Researcher: The surface this nanobody covers is mostly beta sheet, with hydrophobic side chains among charged ones. It belongs to small ribosomal subunit protein bS6 from Azobacteroides pseudotrichonymphae genomovar. CFP2.

The target sequence is: MNNYEAVFILTPVLSDEQVKETVNKFKDILIAEEAEIINEENWGLRKLSYPIQRKTTGFYFLLEFKSDSTIISKLETQFRRDEKVLRFLTFRQNKVFMEYALKRRNKLKETK

The starting binder is: QVQLVESGGGLVQPGGSLRLSCAASGFDFDFFPMNWVRQPPGKGLEWVSGIRGIGGRKTYADSVEGRFTIIRDNDKKMVYLQMTSLKTEDTAVYYCAKDQPYTESDDDEDDDIYSEGQGTQVTVSS

The two are predicted to dock like this:
């Protein structure tokens, strides 16, 4: 079990009700897969770093959850299938895992 | 193309303060957690601090907690490390690094943190 953060952007052409319904859909997927939702953050309508599907803004959301790693692909599949989702990424936030990442990078940098 | 450029290093006395900067480009900066890692002389890389892309939640290695502060400015695409109460043990090359997205296909291959920059030297010496 690890802590994960899913950050996703919804199309700006949604009503407030549609935004809420879409976010609830993804929360329900996580709950059905027995993830523990730790935090939800609504960052509102924000300017994109670059246009996506000719949109220059989008609704940014963050879901923080604790789960088995096997549900990440299921969540991301649902993100990909939903036309309202402009972009998504999932990150692992475990401090121990970051130490492992540093060890792998050290192996790459030791090449002379 | 991802670019991370570190600056602000220098020579400082123990107990002193220093602020490192990292300029980022080539990716959707606001979306990605960012980190500082360091490499002391003759040693491997050591994670120092991280900050979430949205919301700004900060984390610190035990060795620097209470002394270092990580800060990000999403408008300027900058990450900073404000260091205070510096010790000789803090001497290292400091690198700015971004998180890599998690993927189940690489579960045993760990590249969660990536740096491309040259780093910036911090030397704490009398």
């Amino acid at each position: 079990m690890n802590n994960y953060e899913a950050v996703f952007i919804l199309t700006p052409v949604l009503s407030d009700e549609q935004v809420k319904e879409t976010v609830n859909k993804f929360k329900d997927i996580l709950i059905a897969e027995e993830a523990e939702i730790i935090n939800e953050e609504n960052w509102g309508l924000r300017k994109l770093s670059y246009p996506i599907q000719r949109k220059t803004t989008g609704f940014y959301f963050l879901l923080e959850f604790k789960s088995d790693s096997t549900i990440i692909s299921k969540l991301e599949t649902q993100f990909r299938r939903d036309e309202k989702v402009l972009r998504f990424l999932t990150f692992r936030q475990n401090k121990v895992f970051m130490e492992y990442a540093l060890k792998r990078r050290n192996k790459l940098k030791e090449t002379k | 193309q991802v670019q991370l450029v570190e600056s602000g290093g220098g020579l400082v006395q123990p107990g002193g303060s220093l602020r490192l900067s990292c300029a980022a480009s080539g990716f959707d900066f606001d979306f990605f957690p960012m980190n500082w890692v360091r490499q002391p002389p003759g040693k491997g890389l050591e994670w120092v601090s991280g900050i979430r892309g949205i919301g700004g939640r900060k984390t610190y290695a035990d060795s620097v907690e209470g002394r270092f502060t990580i800060i990000r400015d999403n408008d300027k695409k900058m990450v900073y490390l404000q260091m205070t109460s510096l010790k000789t043990e803090d001497t290292a090359v400091y690198y700015c690094a971004k998180d890599q997205p998690y993927t189940e296909s690489d579960d045993d291959e760990d590249d969660d943190i990536y740096s491309e920059g040259q780093g910036t030297q911090v030397t704490v010496s009398s």

Modeller: All structures and outcomes here are computed from models of the interface, not measured. Numbering is sequential along each chain, with no antibody scheme. Each round mutates the best binder so far, the incumbent, and is compared with it.

Researcher: The first round changes D to L at position 112 and I to F at 113. The originals graze target R92 and R105, respectively. Is binding preserved?

Modeller: Yes, essentially preserved in the prediction, and the starting design remains the incumbent. Neither new residue keeps a stable contact, so the added hydrophobic surface probably goes unused.

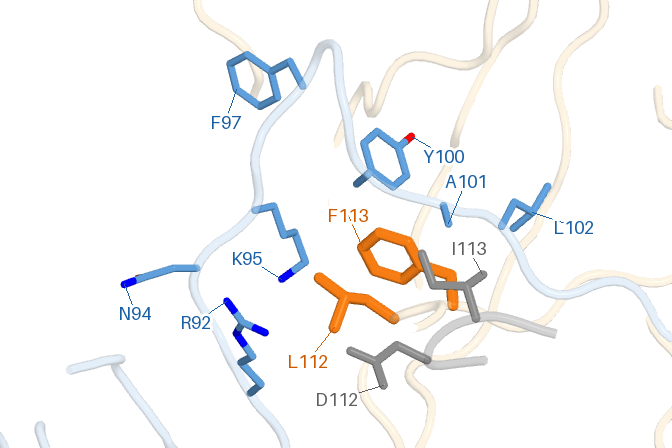
D to L at 112 and I to F at 113 near target R92 and Y100, with old side chains gray, new ones orange and target residues blue. Dashes in these pictures mark polar contacts in a single prediction; a bond that most other predictions lack is treated as absent in the text.

Researcher: Next come D to E at position 30 and G to A at 53, where neither original holds a contact. What happens to complex formation?

Modeller: It is predicted to be favoured, and both mutations carry forward. In a shifted pose, binder E30 forms a salt bridge with target R46 and hydrogen-bonds to target Y60. Binder A53 rests against target V7, its backbone bonding to target E5, and binder Y102 gains target F91. The longer acid and the extra methyl may both help.

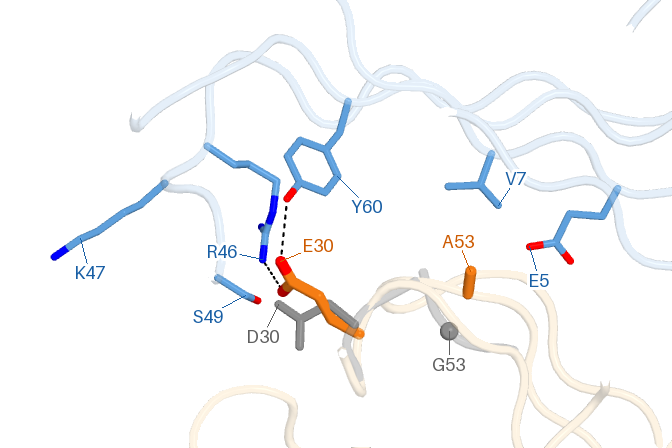
D to E at 30 and G to A at 53, with target E5, V7, R46 and Y60.

Researcher: Choose a label for P to E at position 33 with D to M at 99: beneficial, detrimental or neutral. Both originals lie against target F91.

Modeller: Detrimental, by prediction. Binder M99 keeps that contact, but E33 sits close to target E5, so repulsion between the acids is a likely cause.

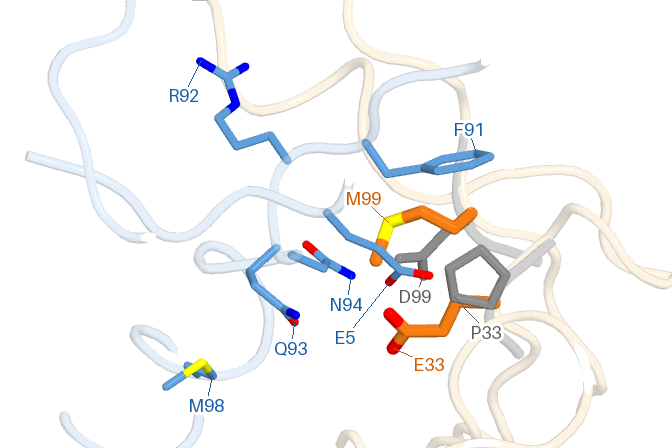
P to E at 33 and D to M at 99, with target E5 and F91.

Researcher: Is binding preserved with P to M at position 101 and D to Q at 108? The proline touches target L89 and F91, while the aspartate has no regular partner.

Modeller: No, predicted binding is greatly reduced. The pose moves and binder M101 loses target L89. Proline's compact ring may both fit this spot and hold the loop's shape.

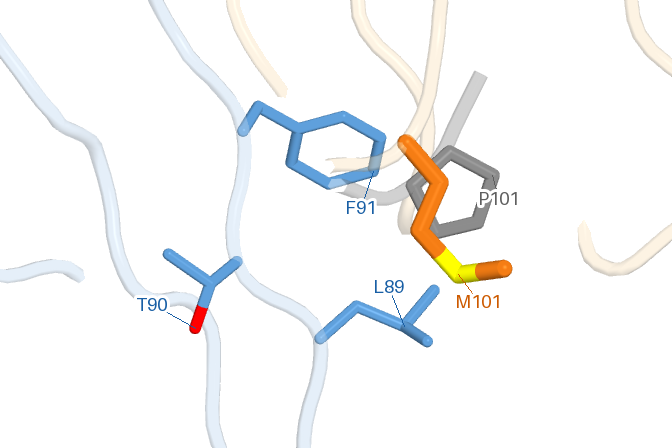
P to M at 101, with target L89, T90 and F91.

Researcher: Predict the outcome of F to D at position 32 and E to D at 104. The ring contacts target L89 and F91, and the glutamate brushes target S73.

Modeller: Complex formation is predicted to be disfavoured. The binder shifts, its D32 keeps only target F91, and its D104 has no lasting contact. A short acid probably covers this hydrophobic patch poorly.

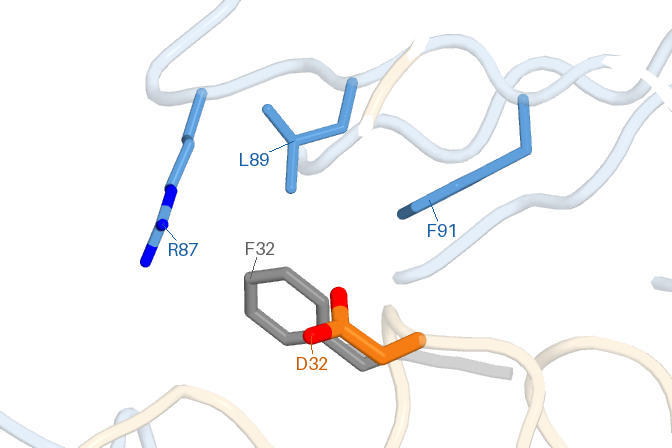
F to D at 32, with target R87, L89 and F91.

Researcher: Which label fits F to A at position 31, R to T at 57 and Q to Y at 100? The ring nestles among target V7, I9, Y60, R87, F88 and L89. The arginine pairs with target E64, and the glutamine skims target F91.

Modeller: Detrimental, as modelled. Binder A31 only brushes the patch, T57 loses the salt bridge, and Y100 still just skims target F91. In the altered pose, binder D28 replaces E30 in bonding to target Y60, and binder Y114 meets target R105. These gains apparently fail to offset the losses.

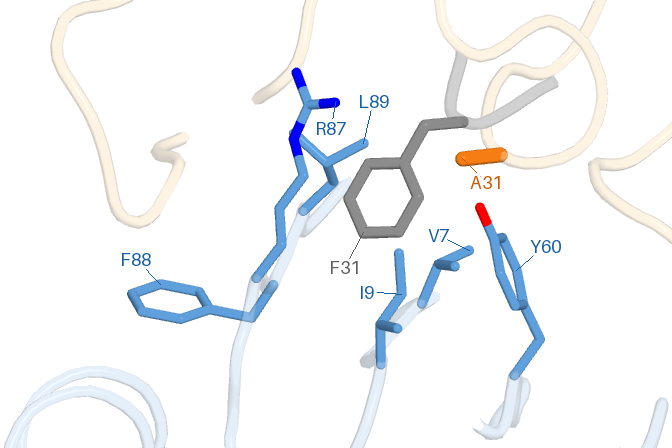
F to A at 31, with target V7, I9, Y60 and L89.

Researcher: Take F to I at position 32 and R to G at 52. The ring covers target L89 and F91, and the arginine lies along target E5 and Q93. Does binding hold?

Modeller: No, it is predicted to fall. Binder I32 misses target L89, G52 hardly reaches target E5, and binder Y102 loses target F91. Either mutation could be responsible.

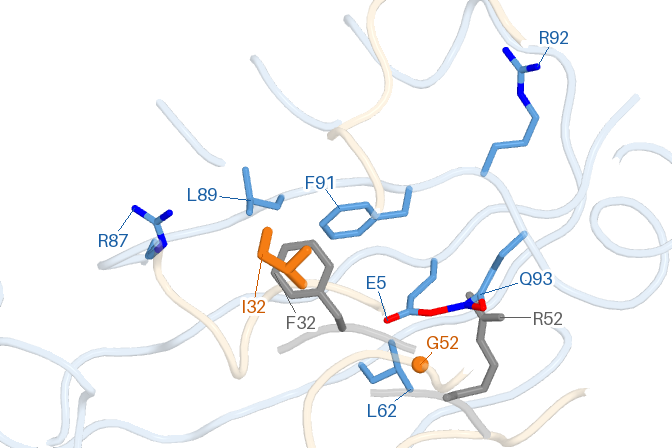
F to I at 32 and R to G at 52, with target E5, L89, F91 and Q93.

Researcher: How does the complex fare with F to L at position 32 and Q to V at 100? Again the ring spans target L89 and F91, and the glutamine grazes the latter.

Modeller: Its formation is predicted to be disfavoured. Binder V100 remains marginal, while L32 keeps only target F91. Every replacement so far at 32 loses target L89, suggesting that the ring's reach matters as well as its hydrophobicity.

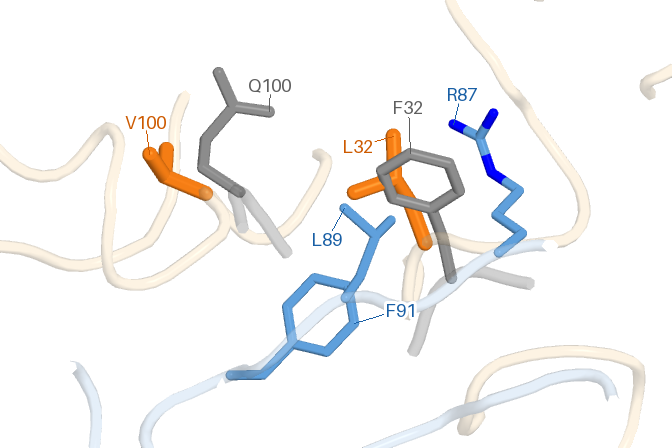
F to L at 32 and Q to V at 100, with target L89 and F91.

Researcher: Label F to Q at position 31, G to Y at 55 and D to Y at 111. The phenylalanine fills the patch around target V7, I9 and Y60, the glycine brushes target W43, and the aspartate has no stable contact.

Modeller: Strongly detrimental in the prediction. The binder cannot be placed reliably, so contacts cannot explain it. A polar amide facing hydrophobic residues is one possible cause, and bulk at 55 is another.

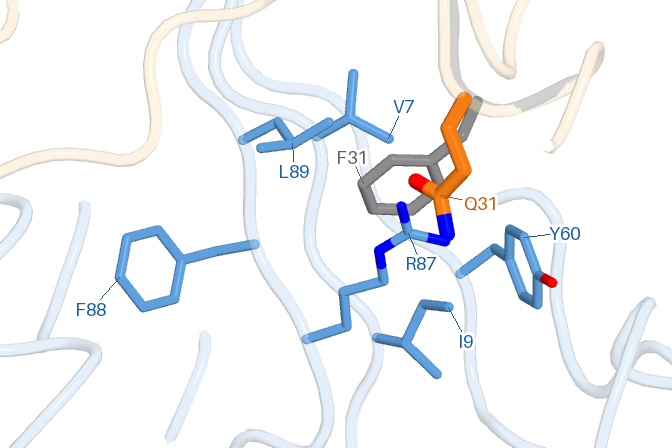
F to Q at 31, with the variant laid onto the incumbent's pose beside target V7, I9 and Y60.

Researcher: Is binding preserved with P to T at position 101 and Y to N at 102? The proline meets target L89 and F91. The tyrosine contacts target I72, F91 and R92, and bonds backbone to backbone with target T90.

Modeller: No, modelled binding drops sharply. Binder N102 keeps the backbone bond but none of the packing, T101 retains only target L89, and binder D99 leaves target F91 as the pose shifts. The backbone bond seems insufficient without the rings around it.

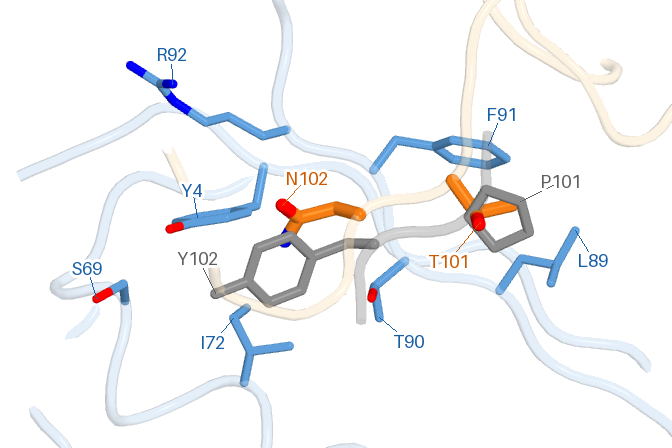
P to T at 101 and Y to N at 102, with target I72, L89, T90, F91 and R92.

Researcher: What follows from I to V at position 54 and P to N at 101? The isoleucine touches target V7, W43 and Y60, and the proline target L89 and F91.

Modeller: Complex formation is expected to be disfavoured. Binder N101 keeps both partners, but V54 reaches only target W43. The pose moves, binder A53 loses its bond to target E5, and binder Y102 loses target F91. A shorter side chain and a looser loop could each contribute.

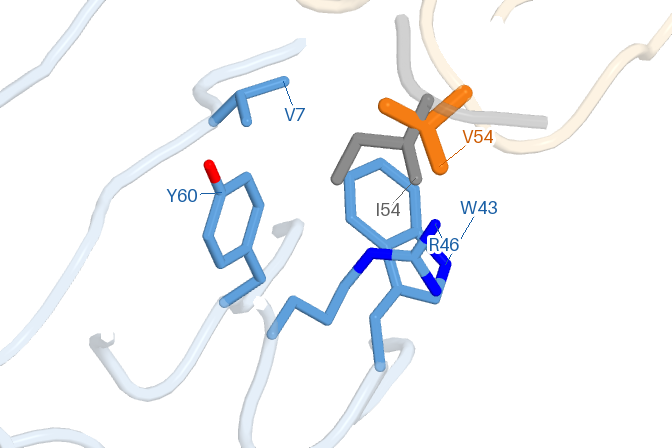
I to V at 54, with target V7, W43 and Y60.

Researcher: Choose a label for D to W at position 99 and P to F at 101. Both originals touch target F91, and the proline also target L89.

Modeller: Strongly detrimental, as computed. Binder W99 and F101 settle on target M98 and F97 instead. Although binder Q100 gains target L89, binder F32, A53 and Y102 each lose an interaction. The large rings probably push the binder out of its fit.

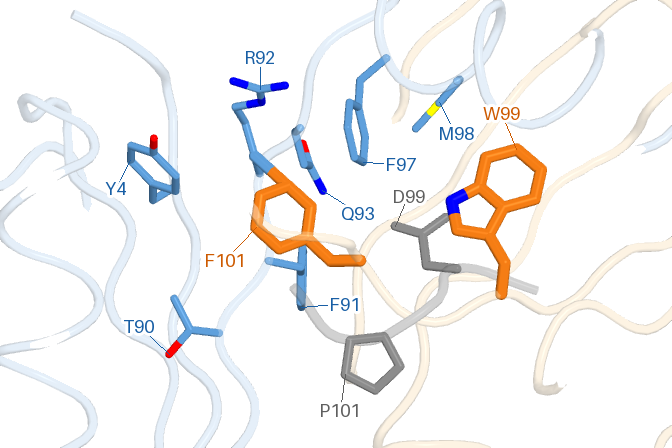
D to W at 99 and P to F at 101, with target F91, F97 and M98.

Researcher: Does binding hold with A to G at position 53 and D to P at 112? The alanine engages target E5 and V7, while the aspartate has no firm partner.

Modeller: No, predicted binding is reduced. Binder G53 loses both contacts, though the shifted pose links binder D99 to target K95 and binder D108 to target R92. This supports a role for alanine's methyl, but the proline may also cost something.

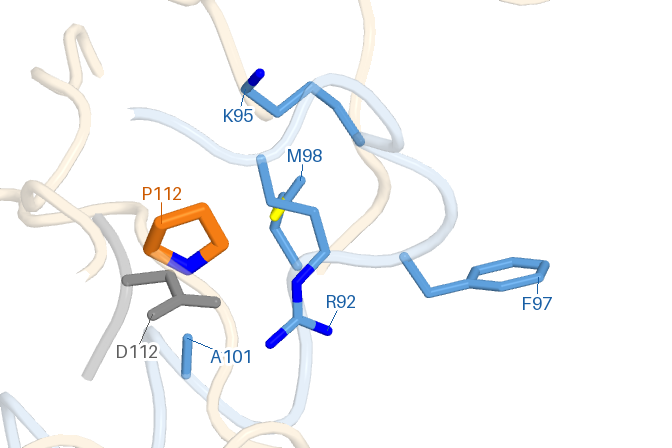
D to P at 112, with target R92, K95 and M98.

Researcher: Predict the effect of T to K at position 59, D to E at 99 and D to Q at 110. The threonine holds no contact, while binder D99 lies against target F91 and binder D110 grazes target R92.

Modeller: They are predicted to leave complex formation about unchanged, so the incumbent stays. The pose adjusts, binder K59 hydrogen-bonds to target Q93, E99 keeps target F91, and Q110 has no partner. A longer acid seems tolerated at 99.

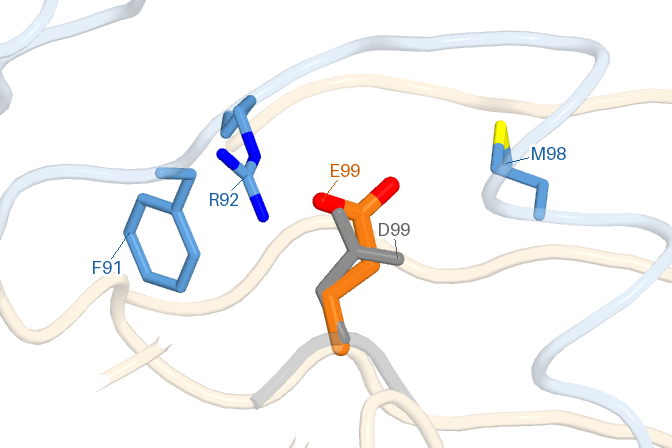
D to E at 99, with target F91, R92 and M98.

Researcher: Which label suits I to L at position 54, K to T at 58 and S to E at 105? Only the isoleucine has stable contacts, with target V7, W43 and Y60.

Modeller: Beneficial in the prediction, and all three enter the incumbent. In a shifted pose, binder L54 touches target W43 and Y60, while the other two remain unengaged. The contacts do not explain the gain.

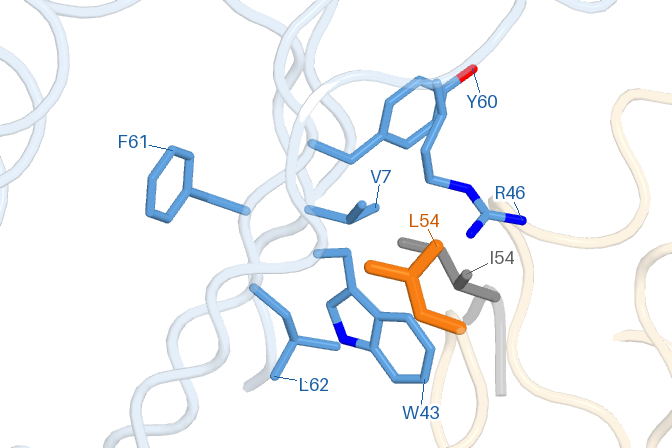
I to L at 54, with target V7, W43 and Y60.

Researcher: Is binding preserved with A to L at position 53, G to R at 55 and D to S at 112? The alanine engages target E5 and V7, and the glycine skims target W43. The aspartate now pairs with target R92 and touches target Y100.

Modeller: No, it is predicted to fall steeply. Binder L53 contacts target V7, L62 and F91, and R55 pairs with target E41. But the pose shifts, the links to target E5 and R92 from 53 and 112 vanish, and binder F31, R52 and L54 each lose an interaction. Leucine may be too bulky at 53.

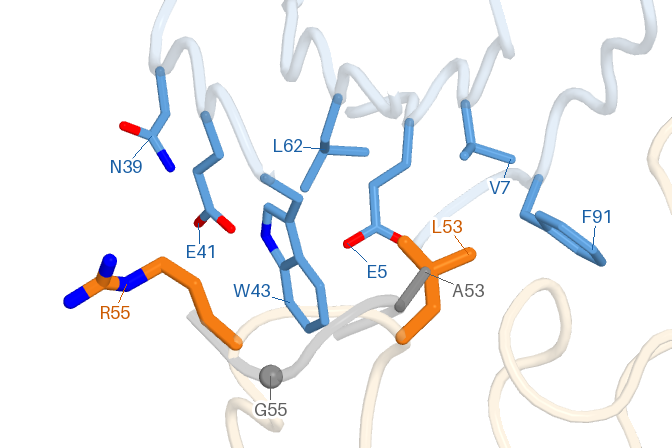
A to L at 53 and G to R at 55, with target E5, V7, E41 and W43.

Researcher: What about D to E at position 28 and F to L at 31? The aspartate hydrogen-bonds to target S49, touches target Y50 and pairs with target R87. The ring contacts target V7, I9, Y60, R87, F88 and L89.

Modeller: Complex formation is predicted to be favoured, and both are kept. Binder E28 retains the salt bridge and moves its hydrogen bond to target Y50. Binder L31 still covers target V7, I9, Y60 and L89, so a sizeable aliphatic side chain apparently suffices, though neither mutation can be credited alone.

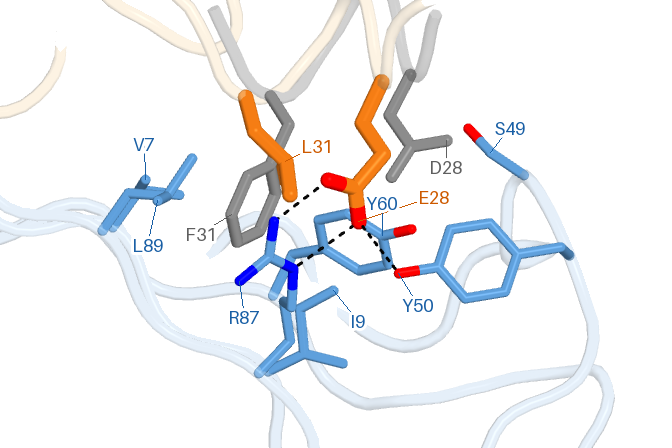
D to E at 28 and F to L at 31, with target V7, I9, Y50, Y60 and R87.

Researcher: Which design is best overall?

Modeller: This incumbent, predicted to bind far better than the start, with a confidently modelled interface. It carries E28, E30, L31, A53, L54, T58 and E105.

Its sequence is: QVQLVESGGGLVQPGGSLRLSCAASGFEFELFPMNWVRQPPGKGLEWVSGIRALGGRTTYADSVEGRFTIIRDNDKKMVYLQMTSLKTEDTAVYYCAKDQPYTEEDDDEDDDIYSEGQGTQVTVSS

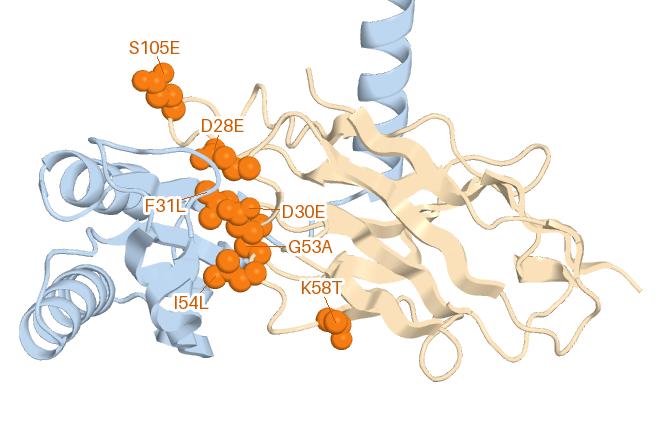
The final complex, with the target pale blue, the binder pale orange and side chains that differ from the start as orange spheres.

Researcher: What does this target want from a binder?

Modeller: The predictions favour closely fitted hydrophobic side chains on the sheet, though grouped mutations leave individual roles inferred. That means binder L31 and L54 over target V7, I9, W43 and Y60, with a small alanine at 53. Binder F32, P33, P101 and Y102 gather around target F91, with the tyrosine's backbone bonded to target T90.

Around that core, they favour complementary polar groups: binder E28 for target Y50 and R87, binder E30 for target S49 and Y60, binder R52 and R57 for the target's acidic E5 and E64, and binder acids at 99, 107 and 112 for target K95 and R92. They argue against an acid at 33, tiny or polar residues at 31, added bulk at 53, and replacing the binder's F32, P101 or Y102.